Antibody variants against an archaeosine tRNA-ribosyltransferase PUA domain

The target is the PUA domain of archaeosine tRNA-ribosyltransferase from Methanogenium cariaci.

Target sequence: MHALPAPAYRVVVTDEVAAFIREGKNTFAKHVIAADPAIRAGDEVLVVTGADDLLATGSAVLSGGEMLIFNYGVAVKVRQGR

Starting antibody Fv, numbered sequentially along each chain: VH: EVQLVQSGPELKKPGASVKVSCKASGYTDTDGLLNWVRQAPGQGLEWMGWIDLEDGDTTYADDFKGRFVFSLDTSVSTAYLQISSLKAEDTAVYYCERETIEGNWGQGTLVTVSS VL: DIQVTQSPSSLSASVGDRVTITCITSTDIRTKLNWYQQKPGKVPKLLISGATYLLPGVPSRFSGSGSGTDFTLTISSLQPEDVATYYCLQLSLFVSTFGQGTKVEIK

Here is the predicted structure of the unmutated complex.
Amino acid sequence: MHALPAPAYRVVVTDEVAAFIREGKNTFAKHVIAADPAIRAGDEVLVVTGADDLLATGSAVLSGGEMLIFNYGVAVKVRQGR
Amino acid sequence: EVQLVQSGPELKKPGASVKVSCKASGYTDTDGLLNWVRQAPGQGLEWMGWIDLEDGDTTYADDFKGRFVFSLDTSVSTAYLQISSLKAEDTAVYYCERETIEGNWGQGTLVTVSS
Amino acid sequence: DIQVTQSPSSLSASVGDRVTITCITSTDIRTKLNWYQQKPGKVPKLLISGATYLLPGVPSRFSGSGSGTDFTLTISSLQPEDVATYYCLQLSLFVSTFGQGTKVEIK
């Protein structure tokens, strides 16, 4: 799961929401602070902290660019928290 | 496209309770956040909180902790706002709003609290 | 909860005027601020997401700027159909906060 170097397939969230996401909650666009621009909707992604700590895996709802633009809605449907 | 249809206006006395419904019609989407927003007559928008449509988890703004309770009935794609111990200052239009790119808003429900 | 101060509370301007509305937040929220328009008798409508992104279908005379704590909505040339109340919304953490609103009228 961390086989790829950052930023590949990373969705980076604020530290304040880390525990929330580790519990398996979805990642909301408003909490995303960086995202790999190569991400397309439907891609499998890693939700991480700024330090690249793995919080969850899931399916992108938004592209990497859209996650940073849209402060609204679900960015990643989390399949499994860590 | 999802439309949010809210229950009709309510007239209540102080001390009573009210339950406002917000039903997703058409395409059903069971993820994301549903926000509740209050607007008293002639006043600005007040963000009340959200409910997570997937698991029913809730968050409330400080002014809305206590008498205001959000809930879901996923079997009928409906969210609820319950207000207990109604006060005159609870008189307002209450909106539900999905946290989506489209920013879908319900039509609003007027709750009037009057002696 | 993060405090949001929106100014002015109301303004009156002529068609074609440049209109500027500001929101100041009590803490750094990066770009996690949206702008809404509410026309009289209507539900609010999202205009700008993430401080600067104009949603599809919103006229190009609307623009947003700022990051951190100071944010601006600008209408470059006010039109009669822009009569509305405008709100910013900070959504940086779990709890969001609306600004107090700016009522825009035509002279």

Every structure and outcome here is a computed prediction, and none rests on a binding measurement.

1. What happens with light R30V, K32T and S96Y? Result: the variant ranks worse than the starting design. Light Lys32 hydrogen-bonds to target Asn71 and the backbone of target Ala29 and Val32, whereas the shorter threonine only rests against target Lys30. Light Val30 gives up arginine's contact with target Ile33. A new hydrogen bond from light Tyr96 to target Lys30 apparently cannot repay these losses.

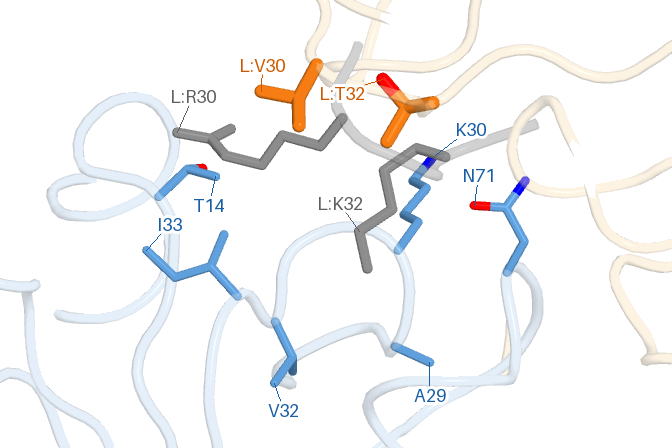
Light K32T and R30V are shown near target Ala29, Val32, Ile33 and Asn71, with old side chains gray, new ones orange and target residues blue. In every panel, a dashed line is a polar contact in that particular model; some don't hold up in repeat predictions, and the text doesn't count them.

2. How do heavy R98S and E99G fare? Result: this pair ranks worse. Heavy position 98 has no lasting target contact either way. Glycine at 99 keeps the backbone hydrogen bond to target Gly73 but loses glutamate's salt bridge to target Lys30 and its packing against Tyr72, the likely cost.

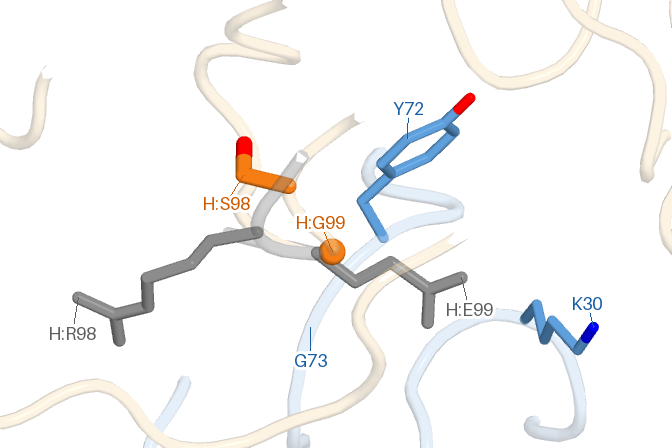
Heavy E99G and R98S are shown with target Lys30, Tyr72 and Gly73.

3. What about light T31S, S49I and L91W? Result: the variant ranks far worse. Originally, light Thr31 and Ser49 hydrogen-bond to target Asn71 and Ile69 respectively, and light Leu91 lies against target Lys30 and Asn71. Isoleucine lacks serine's hydroxyl and tryptophan may be too bulky, but the new complex is too uncertain to confirm either explanation.

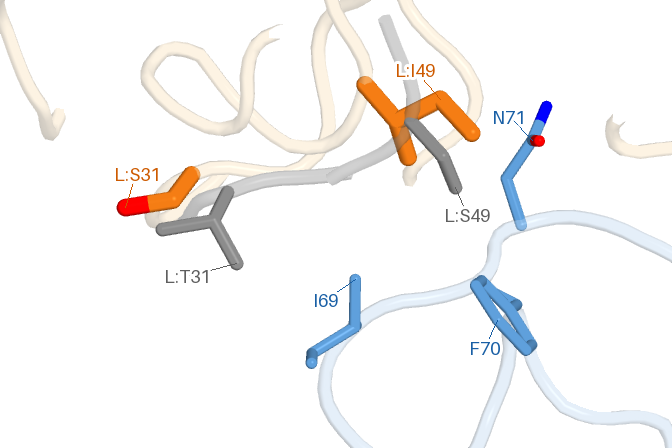
Light S49I and T31S are shown with target Ile69, Phe70 and Asn71.

4. Suppose light L91W comes with heavy E99H and T100L instead? Result: it again ranks far worse, with no reliable placement on the target. Histidine removes the negative charge facing target Lys30, while the replaced heavy Thr100 only grazes target Tyr72. The recurring tryptophan is a suspect, though it is not tested alone.

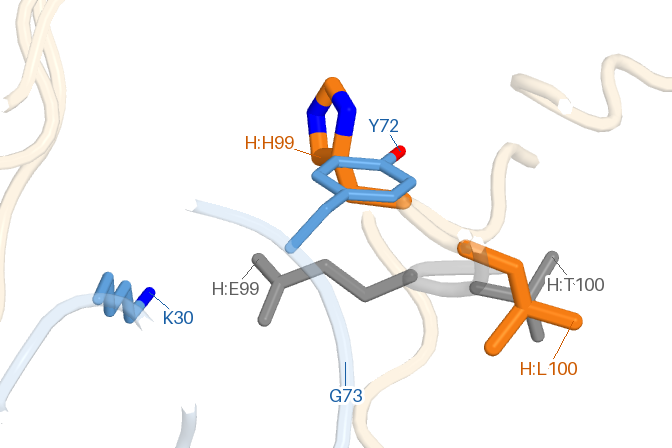
Heavy E99H and T100L are laid onto the earlier design's pose beside target Lys30, Tyr72 and Gly73.

5. What follows from heavy G103S and light L93I? Result: the ranking is about the same, so the starting design stays. Heavy Ser103 adds contact with target Tyr72, and light Ile93 meets target Glu16 as leucine does. Either both effects are small or they cancel.

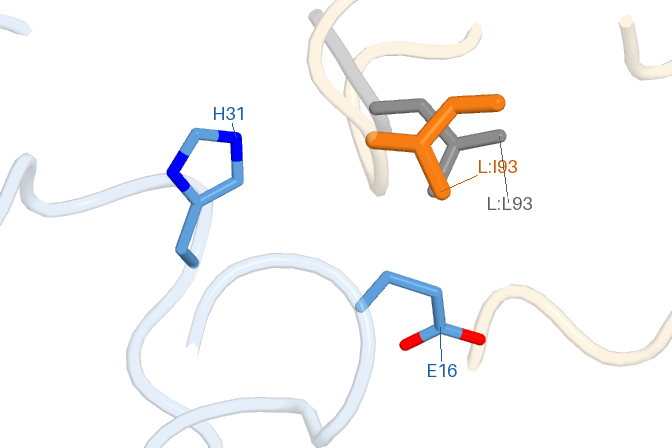
Light L93I is shown with target Glu16 and His31.

6. Where do heavy D57E and light T31Y lead? Result: the variant ranks better and becomes the best design so far. Either acid at heavy 57 forms a salt bridge with target Lys25, and light Tyr31 retains threonine's backbone hydrogen bond to target Asn71. These unchanged contacts do not explain the gain.

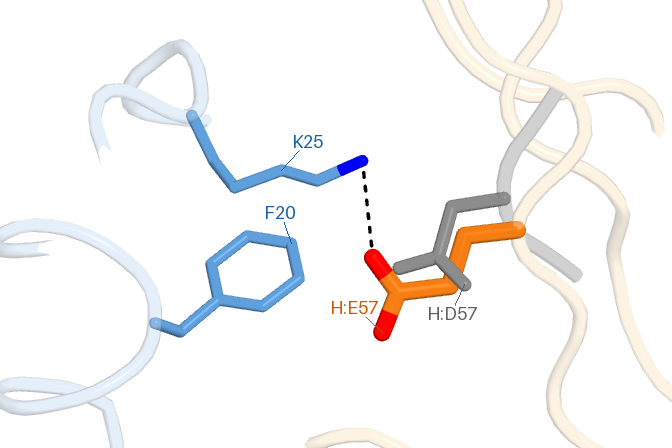
Heavy D57E is shown with target Phe20 and Lys25.

7. How does the design respond to light Y53M, S92T and F94N? Result: it ranks far worse. The ring of light Phe94 sits against target Val17, Phe20 and His31. Asparagine hydrogen-bonds to target Glu16 and His31 but abandons the nonpolar patch, plausibly the main loss. Light Met53 still covers target Ile69 and Phe70, and light position 92 remains peripheral.

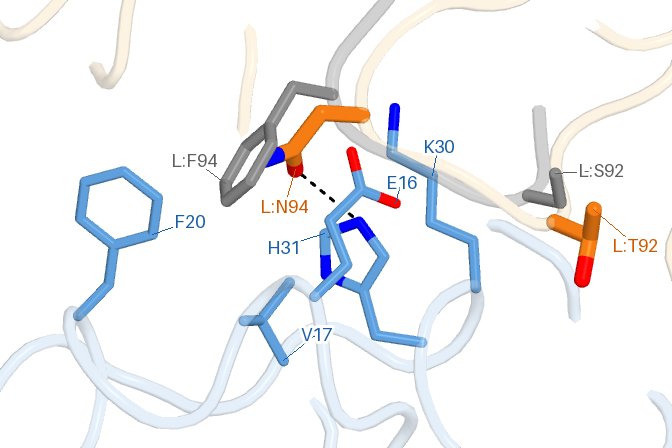
Light F94N and S92T are shown with target Glu16, Val17, Phe20 and His31.

8. What do heavy D52W and light L33H and L93T do together? Result: they rank worse. Heavy Trp52 trades a salt bridge with target Lys25 for packing against Lys25, Asn26 and Phe28, and heavy Glu54 loses its hydrogen bond to target Asn26. Light His33 gains a backbone hydrogen bond to target Asn71, while light Thr93 loses leucine's to target His31. The added packing may be a poor exchange for the polar contacts.

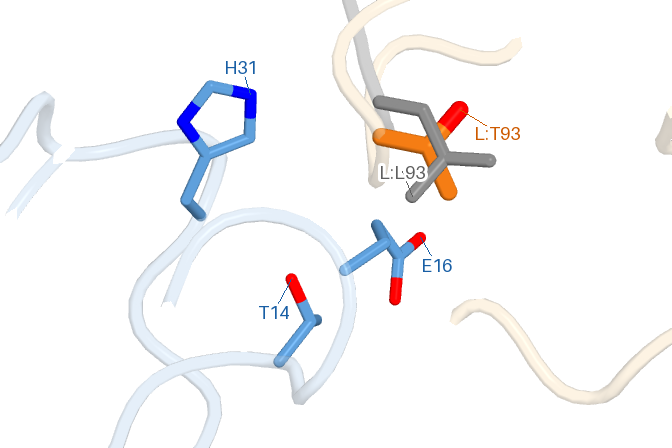
Light L93T is shown with target Thr14, Glu16 and His31.

9. And heavy D52H and E54D with light L91S? Result: this combination also ranks worse. Heavy His52 touches target Lys25 without the salt bridge, and heavy Asp54, shorter than glutamate, no longer reaches target Asn26. Light Ser91 only brushes target Lys30 and Asn71, where leucine packs. Any of these losses could contribute.

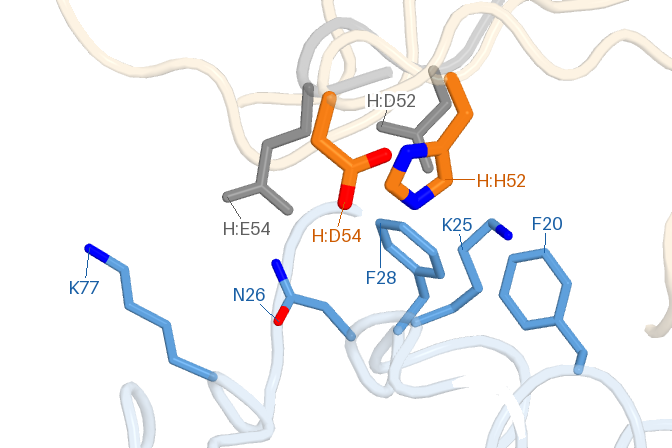
Heavy D52H and E54D are shown with target Lys25, Asn26 and Phe28.

10. What comes of heavy I101P and light L91N? Result: the pair ranks better, and both substitutions carry forward. Asparagine is near leucine in size, but its amide adds hydrogen bonds to target Lys30 and the backbone of target Asn71. Heavy Pro101 keeps contact with target Tyr72 and releases Phe70, while heavy Glu99 loses its bonds to target Lys30 and Gly73. The amide plausibly outweighs those losses, although proline may share the credit.

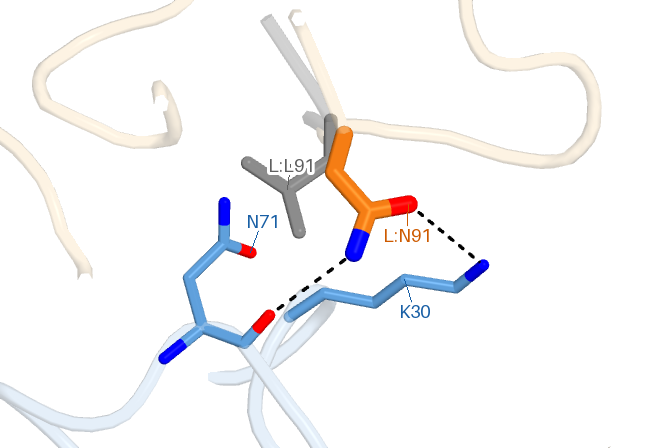
Light L91N is shown with target Lys30 and Asn71.

11. How do heavy D31I and D55S with light G50P compare? Result: they rank far worse than the best design so far. The salt bridges from heavy Asp31 to target Lys77 and from heavy Asp55 to target Lys25 vanish, as does that of heavy Asp52. Light Pro50 loses glycine's faint contact with target Ile69 and Asn71, and light Lys32 lets go of the backbone of target Ala29 and Val32. Lost charge pairing probably explains part of the drop.

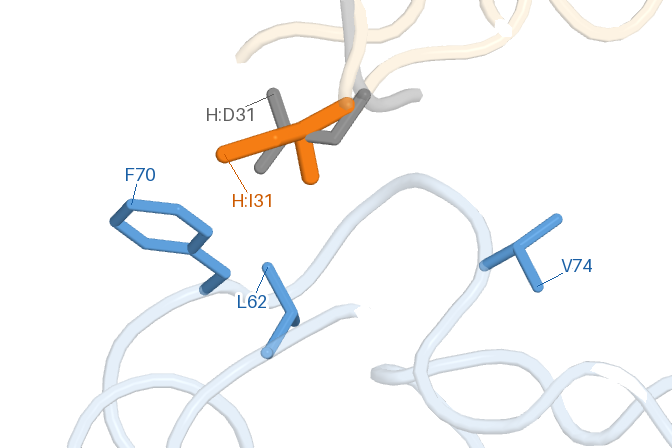
Heavy D31I is shown near target Leu62, Phe70 and Val74, with the old binder laid onto the new pose.

12. What if the substitutions are heavy G32A and light Y53T and N91D? Result: the variant ranks far worse. Light Asp91 forms a salt bridge with target Lys30 but loses Asn71, perhaps because its side chain cannot donate a hydrogen bond. Light Thr53 gives up tyrosine's packing against target Ile69 and Phe70, and heavy Ala32 loses glycine's marginal contacts. The whole antibody shifts, making blame hard to assign.

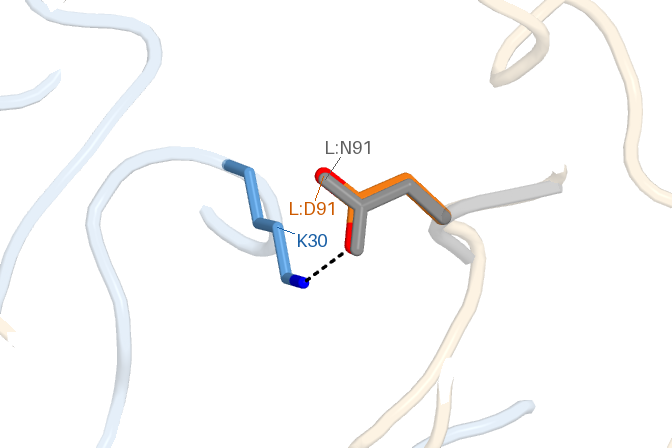
Light N91D is shown beside target Lys30, with the old binder laid onto the new pose.

13. What is the effect of heavy E57D and G103S with light L89M? Result: the variant ranks better and takes over as the best design so far. Heavy Ser103 and light Met89 both meet target Tyr72 from previously idle positions, and heavy Glu97 gains a hydrogen bond to it. Heavy Asp57 keeps the salt bridge to target Lys25 without glutamate's close approach to the like-charged target Glu23. Enclosing the tyrosine and easing repulsion may both help, though G103S brings no net gain alongside L93I in variant 5.

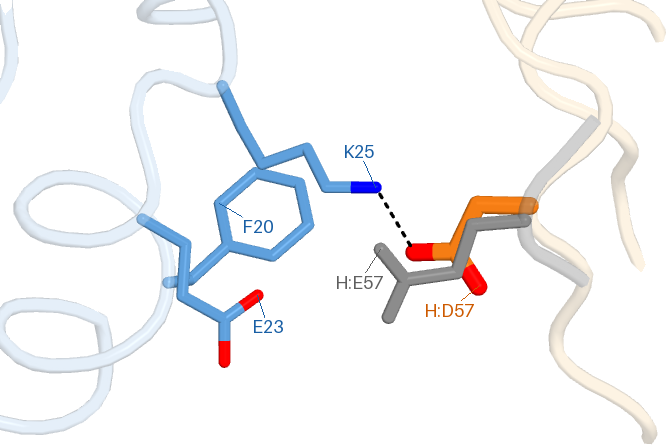
Heavy E57D is shown with target Phe20, Glu23 and Lys25.

14. Where do light Y31T, N91L and L93G leave the design? Result: it ranks far worse. Light Leu91 still lies against target Lys30 and Asn71 but lacks asparagine's hydrogen bonds. Light Gly93 keeps the backbone bond to target His31 without leucine's packing against target Glu16. Light Thr31 regains a backbone bond to target Asn71, seemingly too little to compensate.

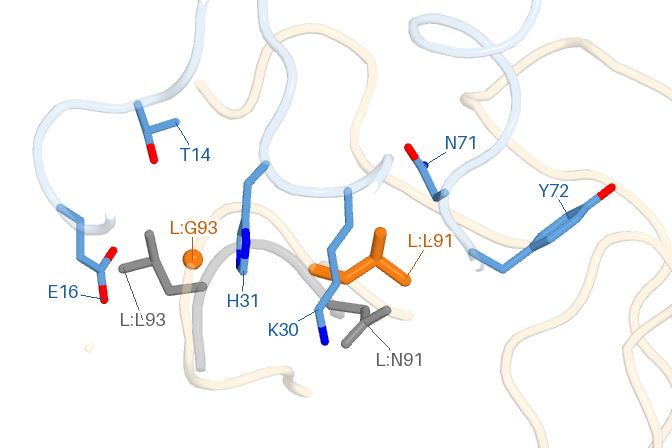
Light N91L and L93G are shown with target Glu16, Lys30, His31 and Asn71.

15. How do light M89L, N91S and V95T turn out? Result: together they rank far worse. Light Ser91 scarcely reaches target Lys30 and Asn71, losing asparagine's hydrogen bonds, and light Leu89 only skims target Tyr72, where methionine packs. Light position 95 makes no stable contact in either form, so reduced reach at 89 and 91 is the likelier cause.

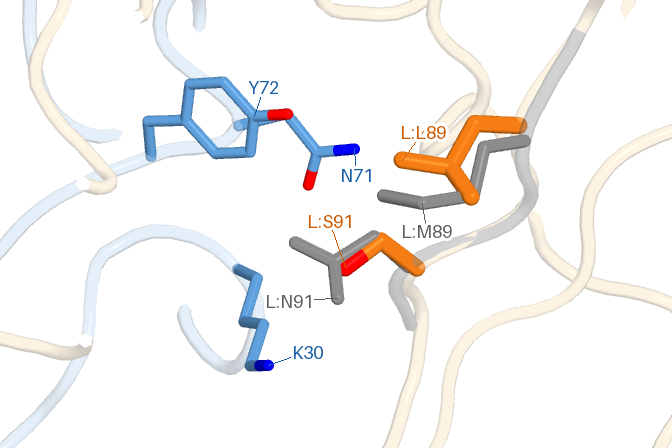
Light N91S and M89L are shown with target Lys30, Asn71 and Tyr72.

The best design overall is variant 13, which ranks far better than the start and has a confidently predicted interface. It carries heavy I101P and G103S and light T31Y, L89M and L91N, with heavy position 57 back at aspartate.

Final sequence: VH: EVQLVQSGPELKKPGASVKVSCKASGYTDTDGLLNWVRQAPGQGLEWMGWIDLEDGDTTYADDFKGRFVFSLDTSVSTAYLQISSLKAEDTAVYYCERETPESNWGQGTLVTVSS VL: DIQVTQSPSSLSASVGDRVTITCITSTDIRYKLNWYQQKPGKVPKLLISGATYLLPGVPSRFSGSGSGTDFTLTISSLQPEDVATYYCMQNSLFVSTFGQGTKVEIK

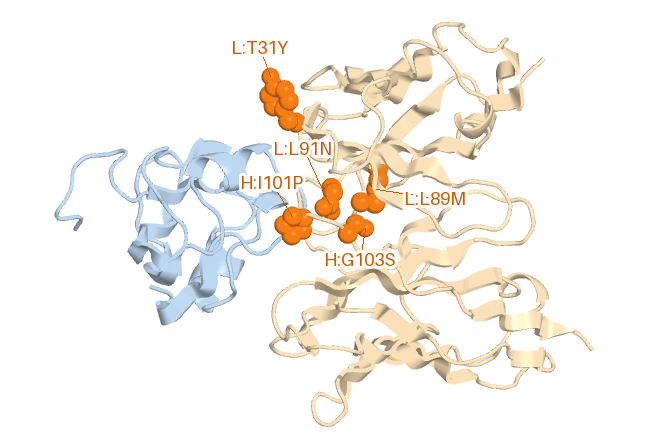
The final complex is shown with the target pale blue, the binder pale orange and the side chains that differ from the start as orange spheres.

What, then, does this target want from a binder? Because the substitutions come in groups, each preference is an inference. The predictions favor acids facing the target's lysines: heavy Asp31 for Lys77, heavy Asp55 and Asp57 for Lys25, and heavy Glu99 for Lys30. They also favor polar side chains long enough to reach their partners: light Asn91 for target Lys30 and Asn71, light Lys32 for the backbone of target Ala29 and Val32, and heavy Glu54 for target Asn26.

For packing, the predictions favor aromatic rings on the nonpolar patches, with light Phe94 against target Val17 and Phe20, and light Tyr53 against target Ile69 and Phe70. Around target Tyr72 they favor a close fit from heavy Pro101, heavy Ser103 and light Met89. They disfavor variants that remove the interface acids, shorten light Lys32, put small polar residues in place of those rings, or replace light Asn91 with something bulkier, smaller, charged or nonpolar.